Client: How does a binder grip a surface made mostly of strands, where greasy aromatic rings lie among polar side chains and a run of acidic residues? My target is a MoaF-like domain-containing protein from Ascovirus, and my binder is a nanobody.

Target: MTSSIKYPLKSATIQYSTDTFFNLKRVNFNHITINGFCNGKAYTETVQFSYKAISESVFMLWWYEYKTARTVTSVHDITNKRSYVNIFDRNSSVLYHLEGRIDEMDVSYEN

Starting nanobody: EVQLVESGGGVVQPGGSLRLSCVASRIIDNSDMMAWYRQTPGNQRDWLATIVGRRTRYYADSVKGRFTVSRDNAKNTVYLQMNSLRPEDTALYYCRDETNDYWGQGTLVTVSS

Modelled complex:
């Protein structure tokens, strides 16, 4: 009964640089809404995501963003309040690696 | 359709303070990303500050330490407290609903010696 570890956050706010930050809000078990600010531009998109628990407090998440044509793989270290993200931008063929701070999080109550 | 109405602009001496308000026509909650921008004639709008989540605030380097963004969700209102104002802060100040991509019409701030 305790062998299944679920991704615990209902929402997270993550900063990668002064002008690059994101709010992720869980919509349901496999969808998140992304509100992002990057390069002076705001973005909003709801995506289907997947995740895997690496440990009780470390989760790998991944999704595709259709509006931006980006493949995203993100690691959330809940205990240390860190995020590590790889973004492949299909239009530019550039792979981005960003490391950031989880500045705010809301935990889902279990069911 | 979302409407945003800014107020609180005016004329102030250098070193002075102003508080801007932005009232939204929709319910704002903690997932909404709300921001302040400013514009001088002939230039693009510059990002200043963003509030998102319960308490998270992000600032452009040019205003960090002088400006504070805040929100009162019960009043559907976002604020910009501007302290230690300088002549270069003279601009039209805009509120933006980043989540829904709506702009206010702006409120003018003039800092003159």
């Amino acid at each position: 009964m305790t062998s299944s570890i679920k991704y615990p956050l209902k929402s997270a706010t993550i900063q990668y640089s002064t002008d690059t930050f994101f709010n992720l809000k869980r919509v349901n078990f496999n969808h998140i809404t992304i509100n992002g600010f990057c390069n002076g531009k705001a973005y909003t998109e709801t995506v289907q995501f997947s995740y895997k628990a690496i440990s009780e407090s470390v989760f790998m998440l991944w999704w595709y963003e259709y509006k931006t044509a980006r493949t995203v793989t993100s690691v959330h270290d809940i205990t240390n309040k860190r995020s590590y993200v790889n973004i492949f931008d299909r239009n530019s063929s550039v792979l981005y690696h960003l490391e950031g701070r989880i500045d705010e999080m809301d935990v889902s109550y279990e069911n | 359709e979302v409407q945003l109405v800014e107020s609180g602009g005016g004329v102030v001496q250098p070193g002075g303070s102003l508080r801007l308000s932005c009232v939204a026509s929709r319910i704002i909650d903690n997932s909404d990303m709300m921001a302040w921008y400013r514009q001088t004639p002939g230039n693009q709008r510059d990002w200043l500050a963003t509030i998102v989540g319960r308490r998270t605030r992000y600032y452009a380097d040019s205003v960090k330490g002088r400006f504070t963004v805040s929100r009162d969700n019960a009043k559907n209102t976002v604020y910009l407290q501007m302290n230690s104002l300088r002549p270069e802060d003279t601009a039209l100040y805009y509120c933006r609903d980043e989540t829904n991509d709506y702009w206010g019409q702006g409120t003018l701030v003039t800092v003159s010696s």

Consultant: It has to cover the rings while giving buried polar groups partners. All structures and binding changes here are computed predictions, not measurements. Numbering is sequential along each chain, with no antibody scheme. Edited residues belong to the binder, and the partners they touch belong to the target.

Client: In CDR3, T99 rests on target N35 and makes a backbone hydrogen bond to T44, while N100 has no steady partner. Can T99V/N100H out-bind the start?

Consultant: Yes, it is predicted to, and it becomes the working design. V99 only grazes N35 and T44, and H100 stays free. In CDR1, binder D32 gains a salt bridge to target K25 as binder S31 stops leaning on that lysine, so the benefit may be indirect.

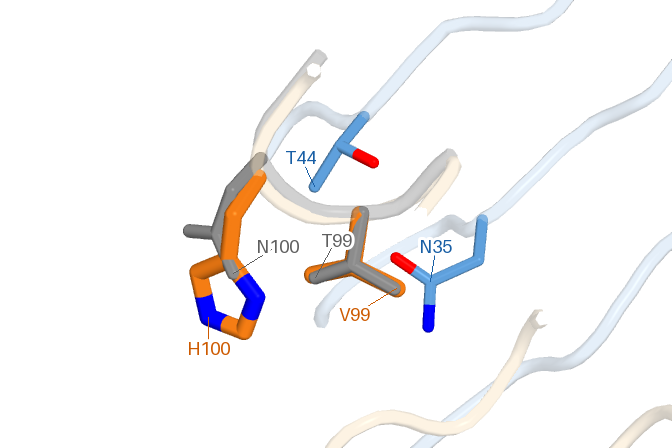
T99V/N100H beside target N35 and T44, with old side chains gray, new ones orange and target residues blue. Dashes in these pictures mark polar contacts in a single prediction; some don't hold up in repeat predictions, and the text doesn't count them.

Client: D32 now pairs with K25, and R55 in CDR2 lies against E104, bonding to it through the backbone. Does D32N/R55N reduce binding?

Consultant: No, predicted binding holds, and the working design stays. N32 trades the salt bridge for a hydrogen bond to N23. N55 keeps the backbone bond, which needs no arginine side chain.

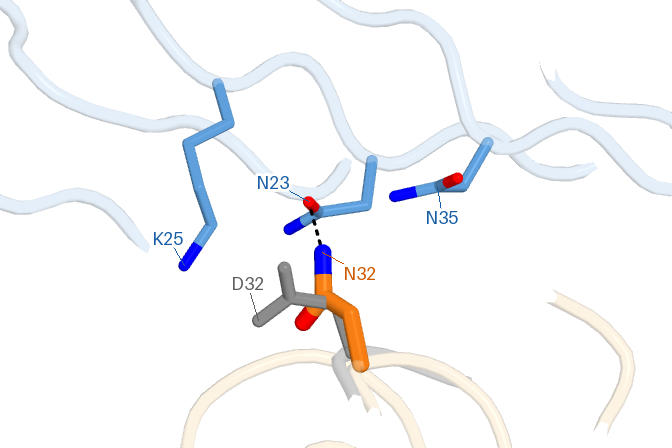
D32N with target N23, K25 and N35.

Client: In CDR2, T50 touches F21. Y58 lies across T13, Q15, F21 and D103, hydrogen-bonding to D103. Is T50Y/Y58K likely to make the binder stickier?

Consultant: No, likely far less sticky, and no reliable pose emerges. A ring at 50 may crowd F21, while lysine at 58 lacks tyrosine's flat packing face.

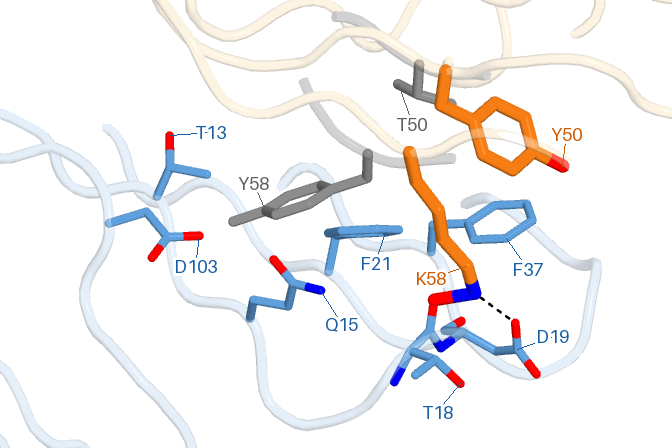
T50Y/Y58K near target T13, Q15, F21, F37 and D103.

Client: Take D32N/T56A. D32 has its K25 salt bridge; T56 touches T13 and bonds to E104 through both backbone and side chain. Is this design predicted to bind more strongly?

Consultant: No, it appears comparable and is not kept. N32 again bonds to N23. A56 lies against T13 and E104 and retains the backbone bond, suggesting that the threonine hydroxyl is dispensable.

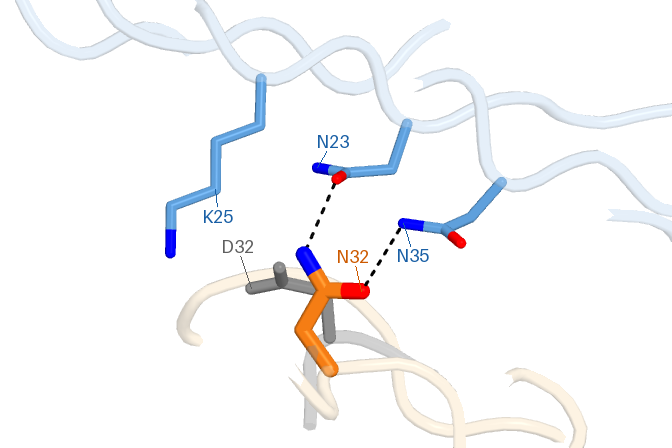
D32N beside target N23, K25 and N35.

Client: N30 has no lasting contact, Y58 spans the patch around F21, and E98 touches A42. Is N30S/Y58R/E98K favourable or unfavourable?

Consultant: Strongly unfavourable in the prediction, with no dependable placement. Arginine might suit acidic D103 in charge yet fit the patch poorly, though the charge reversal at 98 could also be responsible.

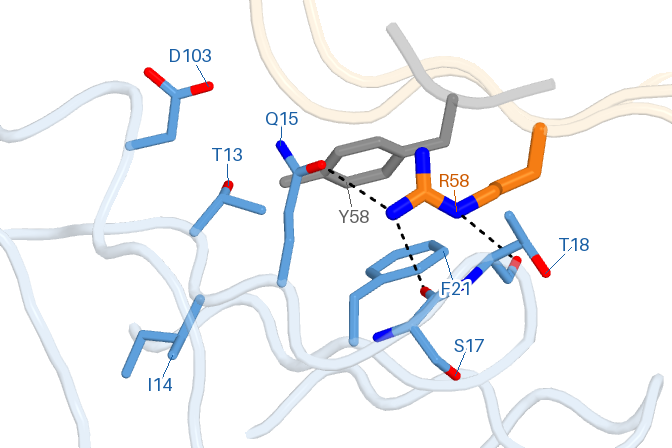
Y58R near target T13, Q15, F21 and D103.

Client: V52 touches T13, F21 and N23, Y58 bonds to D103, and E98 meets A42. Can the greasier V52I/Y58F/E98L out-bind the working design?

Consultant: No, it is predicted to fall far short, and its pose is uncertain. Phenylalanine keeps the ring but lacks the hydroxyl for D103. That may matter, but so may the added bulk at 52 or the lost charge at 98.

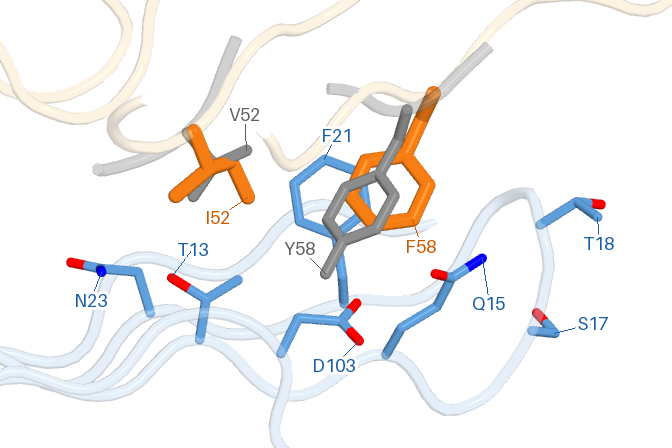
V52I/Y58F among target T13, Q15, F21, N23 and D103.

Client: R55 and T56 both contact E104, and T56 also touches T13. Does R55N/T56A reduce binding?

Consultant: No, it increases predicted binding, and both edits join the working design. The backbone bonds to E104 survive and A56 nestles against T13 and E104, although binder D32 loses K25. Smaller side chains may let the loop settle against the strand. Each edit only tied when paired with D32N, and the contacts don't fully explain this gain.

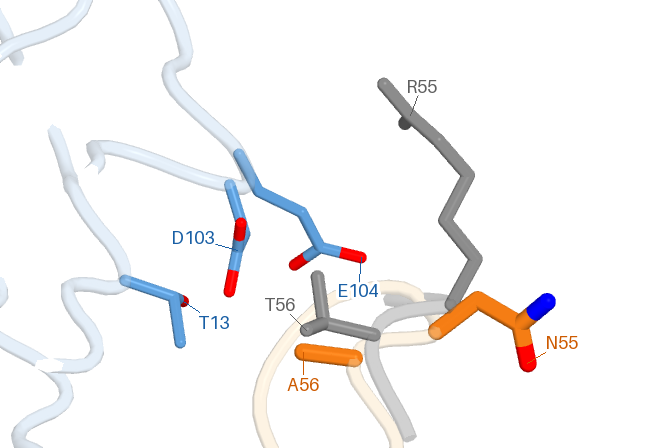
R55N/T56A with target T13, D103 and E104.

Client: G53 just brushes T13, N23 and E104, and V99 grazes N35 and T44. Is G53L/V99R likely to be stickier?

Consultant: No, likely much less sticky, with no trustworthy pose. Leucine may not fit where glycine leaves the loop close to the target, but the long arginine is also a suspect.

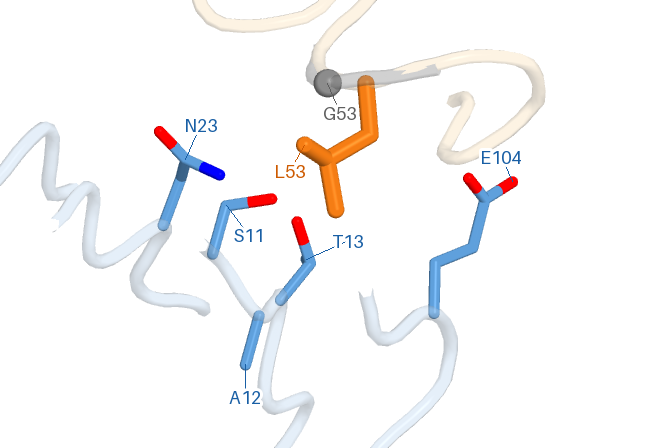
G53L near target T13, N23 and E104.

Client: D32, R57 and D101 currently lack steady partners. Is D32N/R57K/D101E predicted to bind more strongly?

Consultant: Yes, it appears to, and all these edits are carried forward. N32 bonds to N23 and rests on N35, while K57 and E101 make no steady contact. A neutral amide plausibly suits those asparagines, and this time there is no salt bridge to surrender. Its share of the gain is not isolated, however.

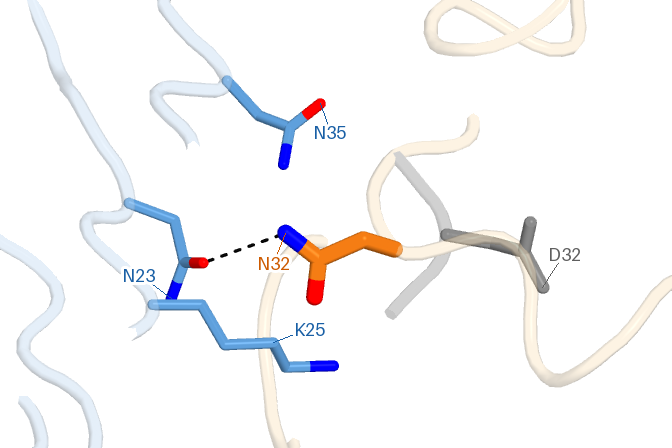
D32N alongside target N23, K25 and N35.

Client: N32 now engages N23 and N35, and G53 skims the surface. R54 lies on E104, bonds to it through the backbone and forms a salt bridge with D106. Is N32G/G53F/R54Y favourable or unfavourable?

Consultant: Very unfavourable by prediction, and no clear binding mode is found. The design removes the amide, adds bulk at 53 and gives up the positive charge facing D106; any of these could hurt.

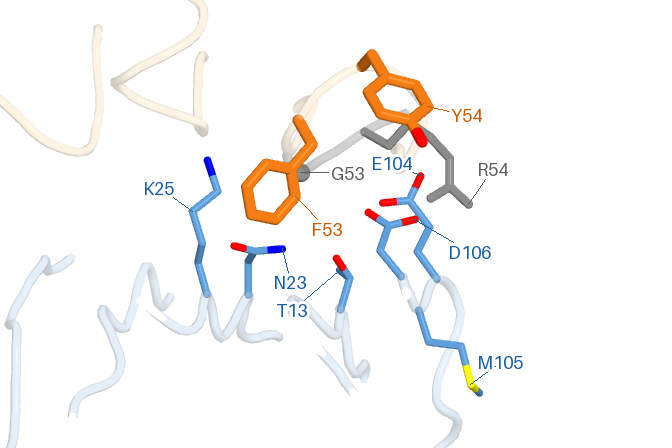
G53F/R54Y laid onto the earlier design's pose, near target T13, N23, K25, E104 and D106.

Client: R54 pairs with D106, and A56 sits against T13 and E104. Can R54D/A56L out-bind the working design?

Consultant: No, it falls far short in the model. D54 has no steady partner, L56 touches T13 and D103, and the backbone bonds from 54, 55 and 56 to E104 vanish. The acidic strand probably repels aspartate, and leucine may wedge the loop away.

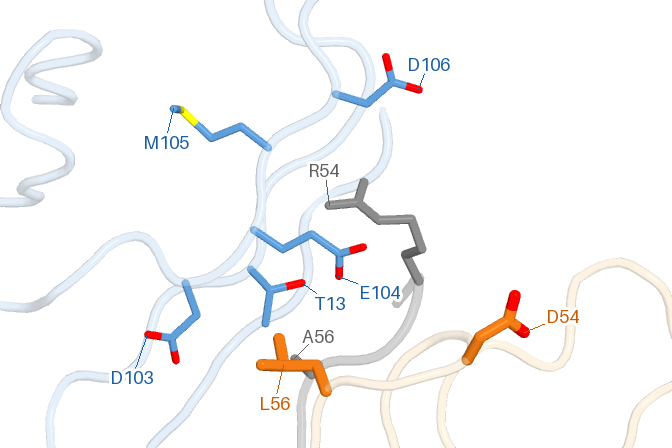
R54D/A56L with target T13, D103, E104 and D106.

Client: Again R54 holds D106, while E98 touches A42. Does R54G/E98D reduce binding?

Consultant: Yes, predicted binding drops sharply. G54 keeps the backbone bond to E104 and D98 still reaches A42, but the salt bridge goes, as does binder N32's bond to N23. Backbone bonding alone may be insufficient at 54.

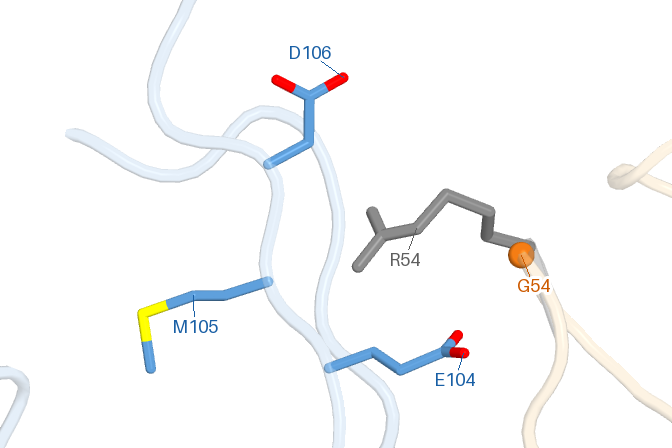
R54G beside target E104, M105 and D106.

Client: T50 touches F21, and N55 makes a backbone bond to E104. Is T50S/N55L likely to be stickier?

Consultant: No, likely far less sticky. Both positions keep those contacts, but binder A56 loses its hold on E104. Leucine beside an acidic strand, or the missing methyl beside F21, may shift the loop.

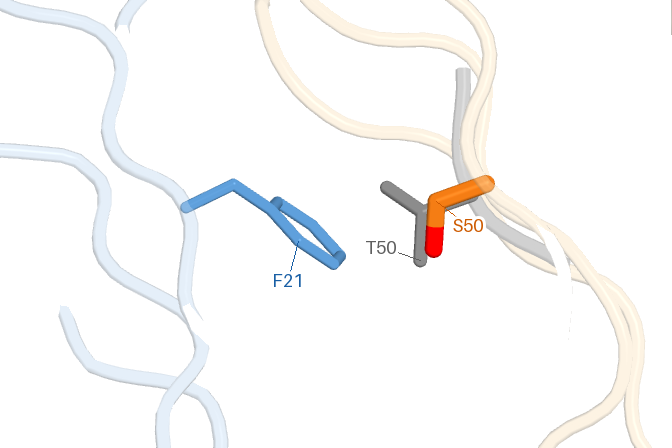
T50S next to target F21.

Client: G53 lightly touches T13, N23 and E104, and Y58 covers the F21 patch. Is G53N/Y58N predicted to bind more strongly?

Consultant: No, it appears far weaker, with no settled pose. Asparagine can form hydrogen bonds, but it probably covers too little at 58 and may take too much room at 53.

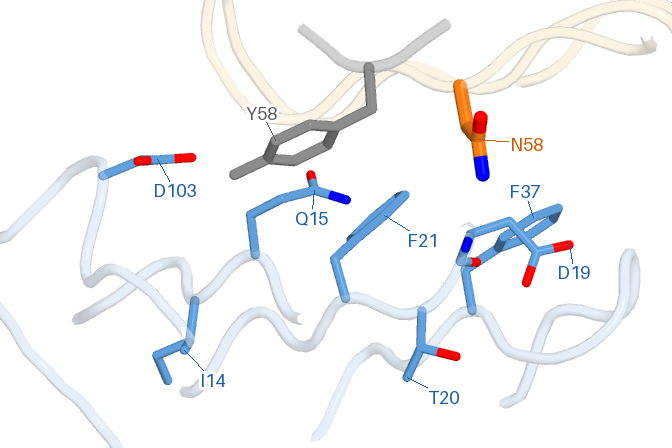
Y58N near target Q15, F21, F37 and D103.

Client: N32 bonds to N23, and Y58 to D103. Is N32T/Y58W favourable or unfavourable?

Consultant: Markedly unfavourable as modelled, and the binder cannot be placed with confidence. Tryptophan is aromatic, but larger and without tyrosine's hydroxyl; threonine may also be too short to reach N23.

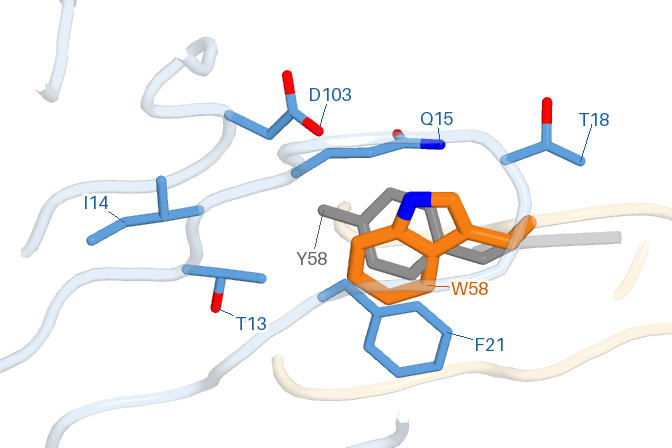
Y58W near target T13, Q15, F21 and D103.

Client: D29 has no steady partner, A56 meets T13 and E104, and E98 meets A42. Can D29E/A56S/E98D out-bind the working design?

Consultant: No, it is predicted to fall short. E29 grazes K25, D98 keeps A42, and S56 adds a hydrogen bond to E104, while binder N32 loses its bond to N23. An added bond need not pay, perhaps because both partners must first shed water.

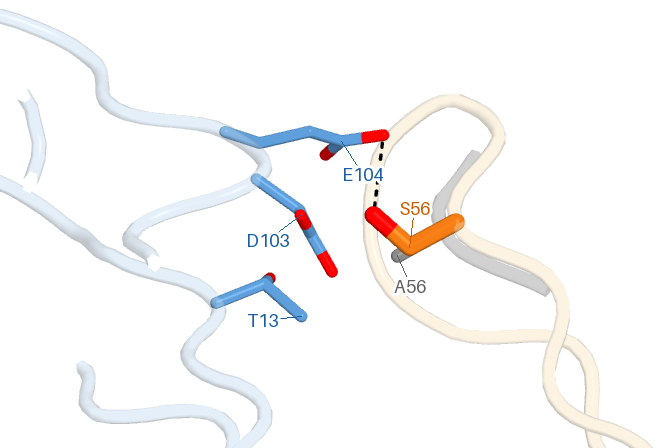
A56S with target T13, D103 and E104.

Client: G53 skims T13, N23 and E104, while Y58 spans T13, Q15, F21 and D103. Does G53L/Y58W reduce binding?

Consultant: Yes, greatly, by prediction, and no convincing pose appears. Both edits enlarge residues already near the target, so crowding is plausible.

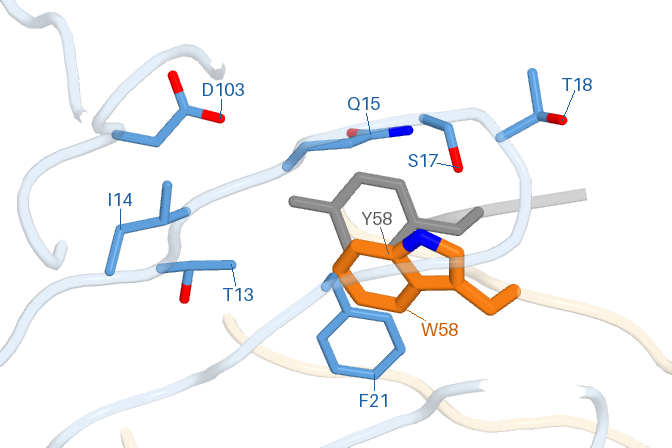
Y58W among target T13, Q15, F21 and D103.

Client: T50 rests on F21, and G53 makes only glancing contact near N23. Is T50N/G53D likely to be stickier?

Consultant: No, likely much less sticky. N50 still touches F21. D53 gains a hydrogen bond to N23 and a salt bridge to K25, but sits close to the like charge of E104, and binder R54 no longer lies against that glutamate. Repulsion or loop strain may outweigh the new bonds.

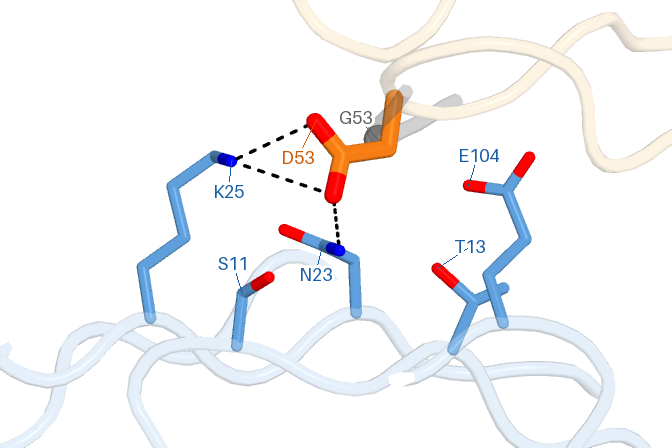
D53, from the G53D edit, near target T13, N23, K25 and E104.

Client: From those same contacts, with T50 on F21 and G53 skimming the surface, is T50S/G53T predicted to bind more strongly?

Consultant: No, it appears far weaker. S50 keeps F21, and T53 bonds to T13 and E104 and touches N23, but binder N32 loses N23 and binder M33 loses F37. T53 is uncharged, so repulsion cannot be the general explanation at 53. The loop may need glycine's small size or flexibility, though T50S also features in another large predicted loss.

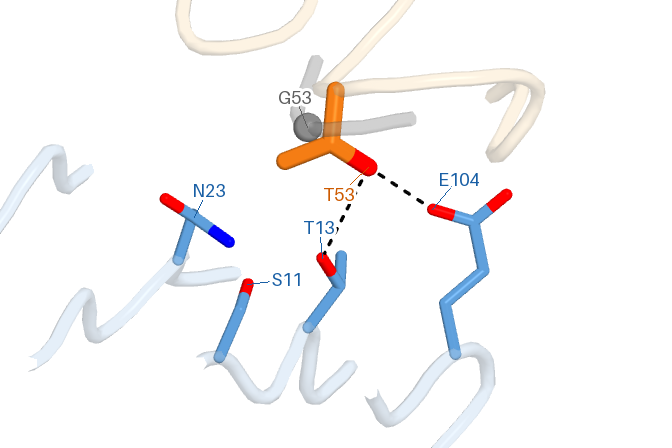
G53T with target S11, T13, N23 and E104.

Client: Which design is best overall?

Consultant: The one carrying D32N/R55N/T56A/R57K/T99V/N100H/D101E. It is predicted to bind far better than the start, with a confidently modelled interface.

Final nanobody: EVQLVESGGGVVQPGGSLRLSCVASRIIDNSNMMAWYRQTPGNQRDWLATIVGRNAKYYADSVKGRFTVSRDNAKNTVYLQMNSLRPEDTALYYCRDEVHEYWGQGTLVTVSS

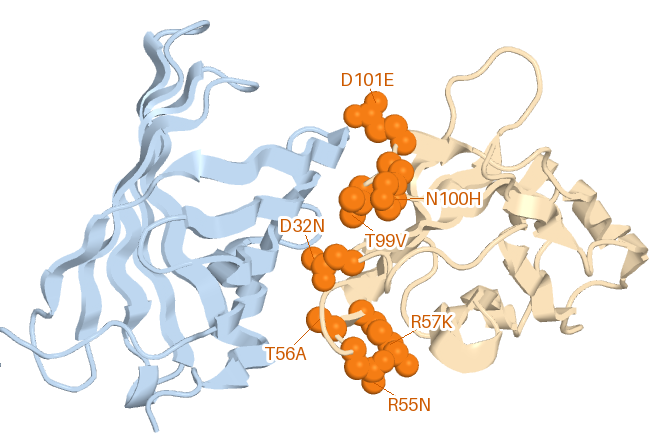
The final complex, with the target pale blue, the binder pale orange and side chains that differ from the start as orange spheres.

Client: What does this target want from a binder?

Consultant: The predictions favor a CDR2 that lies close along the acidic strand. Binder positions 54 to 56 make backbone bonds to target E104, with arginine at 54 reaching D106, asparagine at 55 and a small alanine at 56. Tyrosine at 58 supplies a ring for the patch around target F21 and a hydroxyl for D103.

Binder W47 and T50 also cover target F21, while binder W47 and M33 meet F37. A neutral amide at 32 and valine at 52 engage target N23, and glutamate at 98 touches A42. W47 and M33 are never edited, so their importance is inferred from contacts alone.

The predictions argue against replacing Y58, giving G53 a side chain, removing the positive charge at 54 or changing T50. Every such design shows a large predicted loss, although each contains other edits, so no single cause is proven. Avoid adding polar contacts for their own sake: preserving the loop's close fit appears to matter more.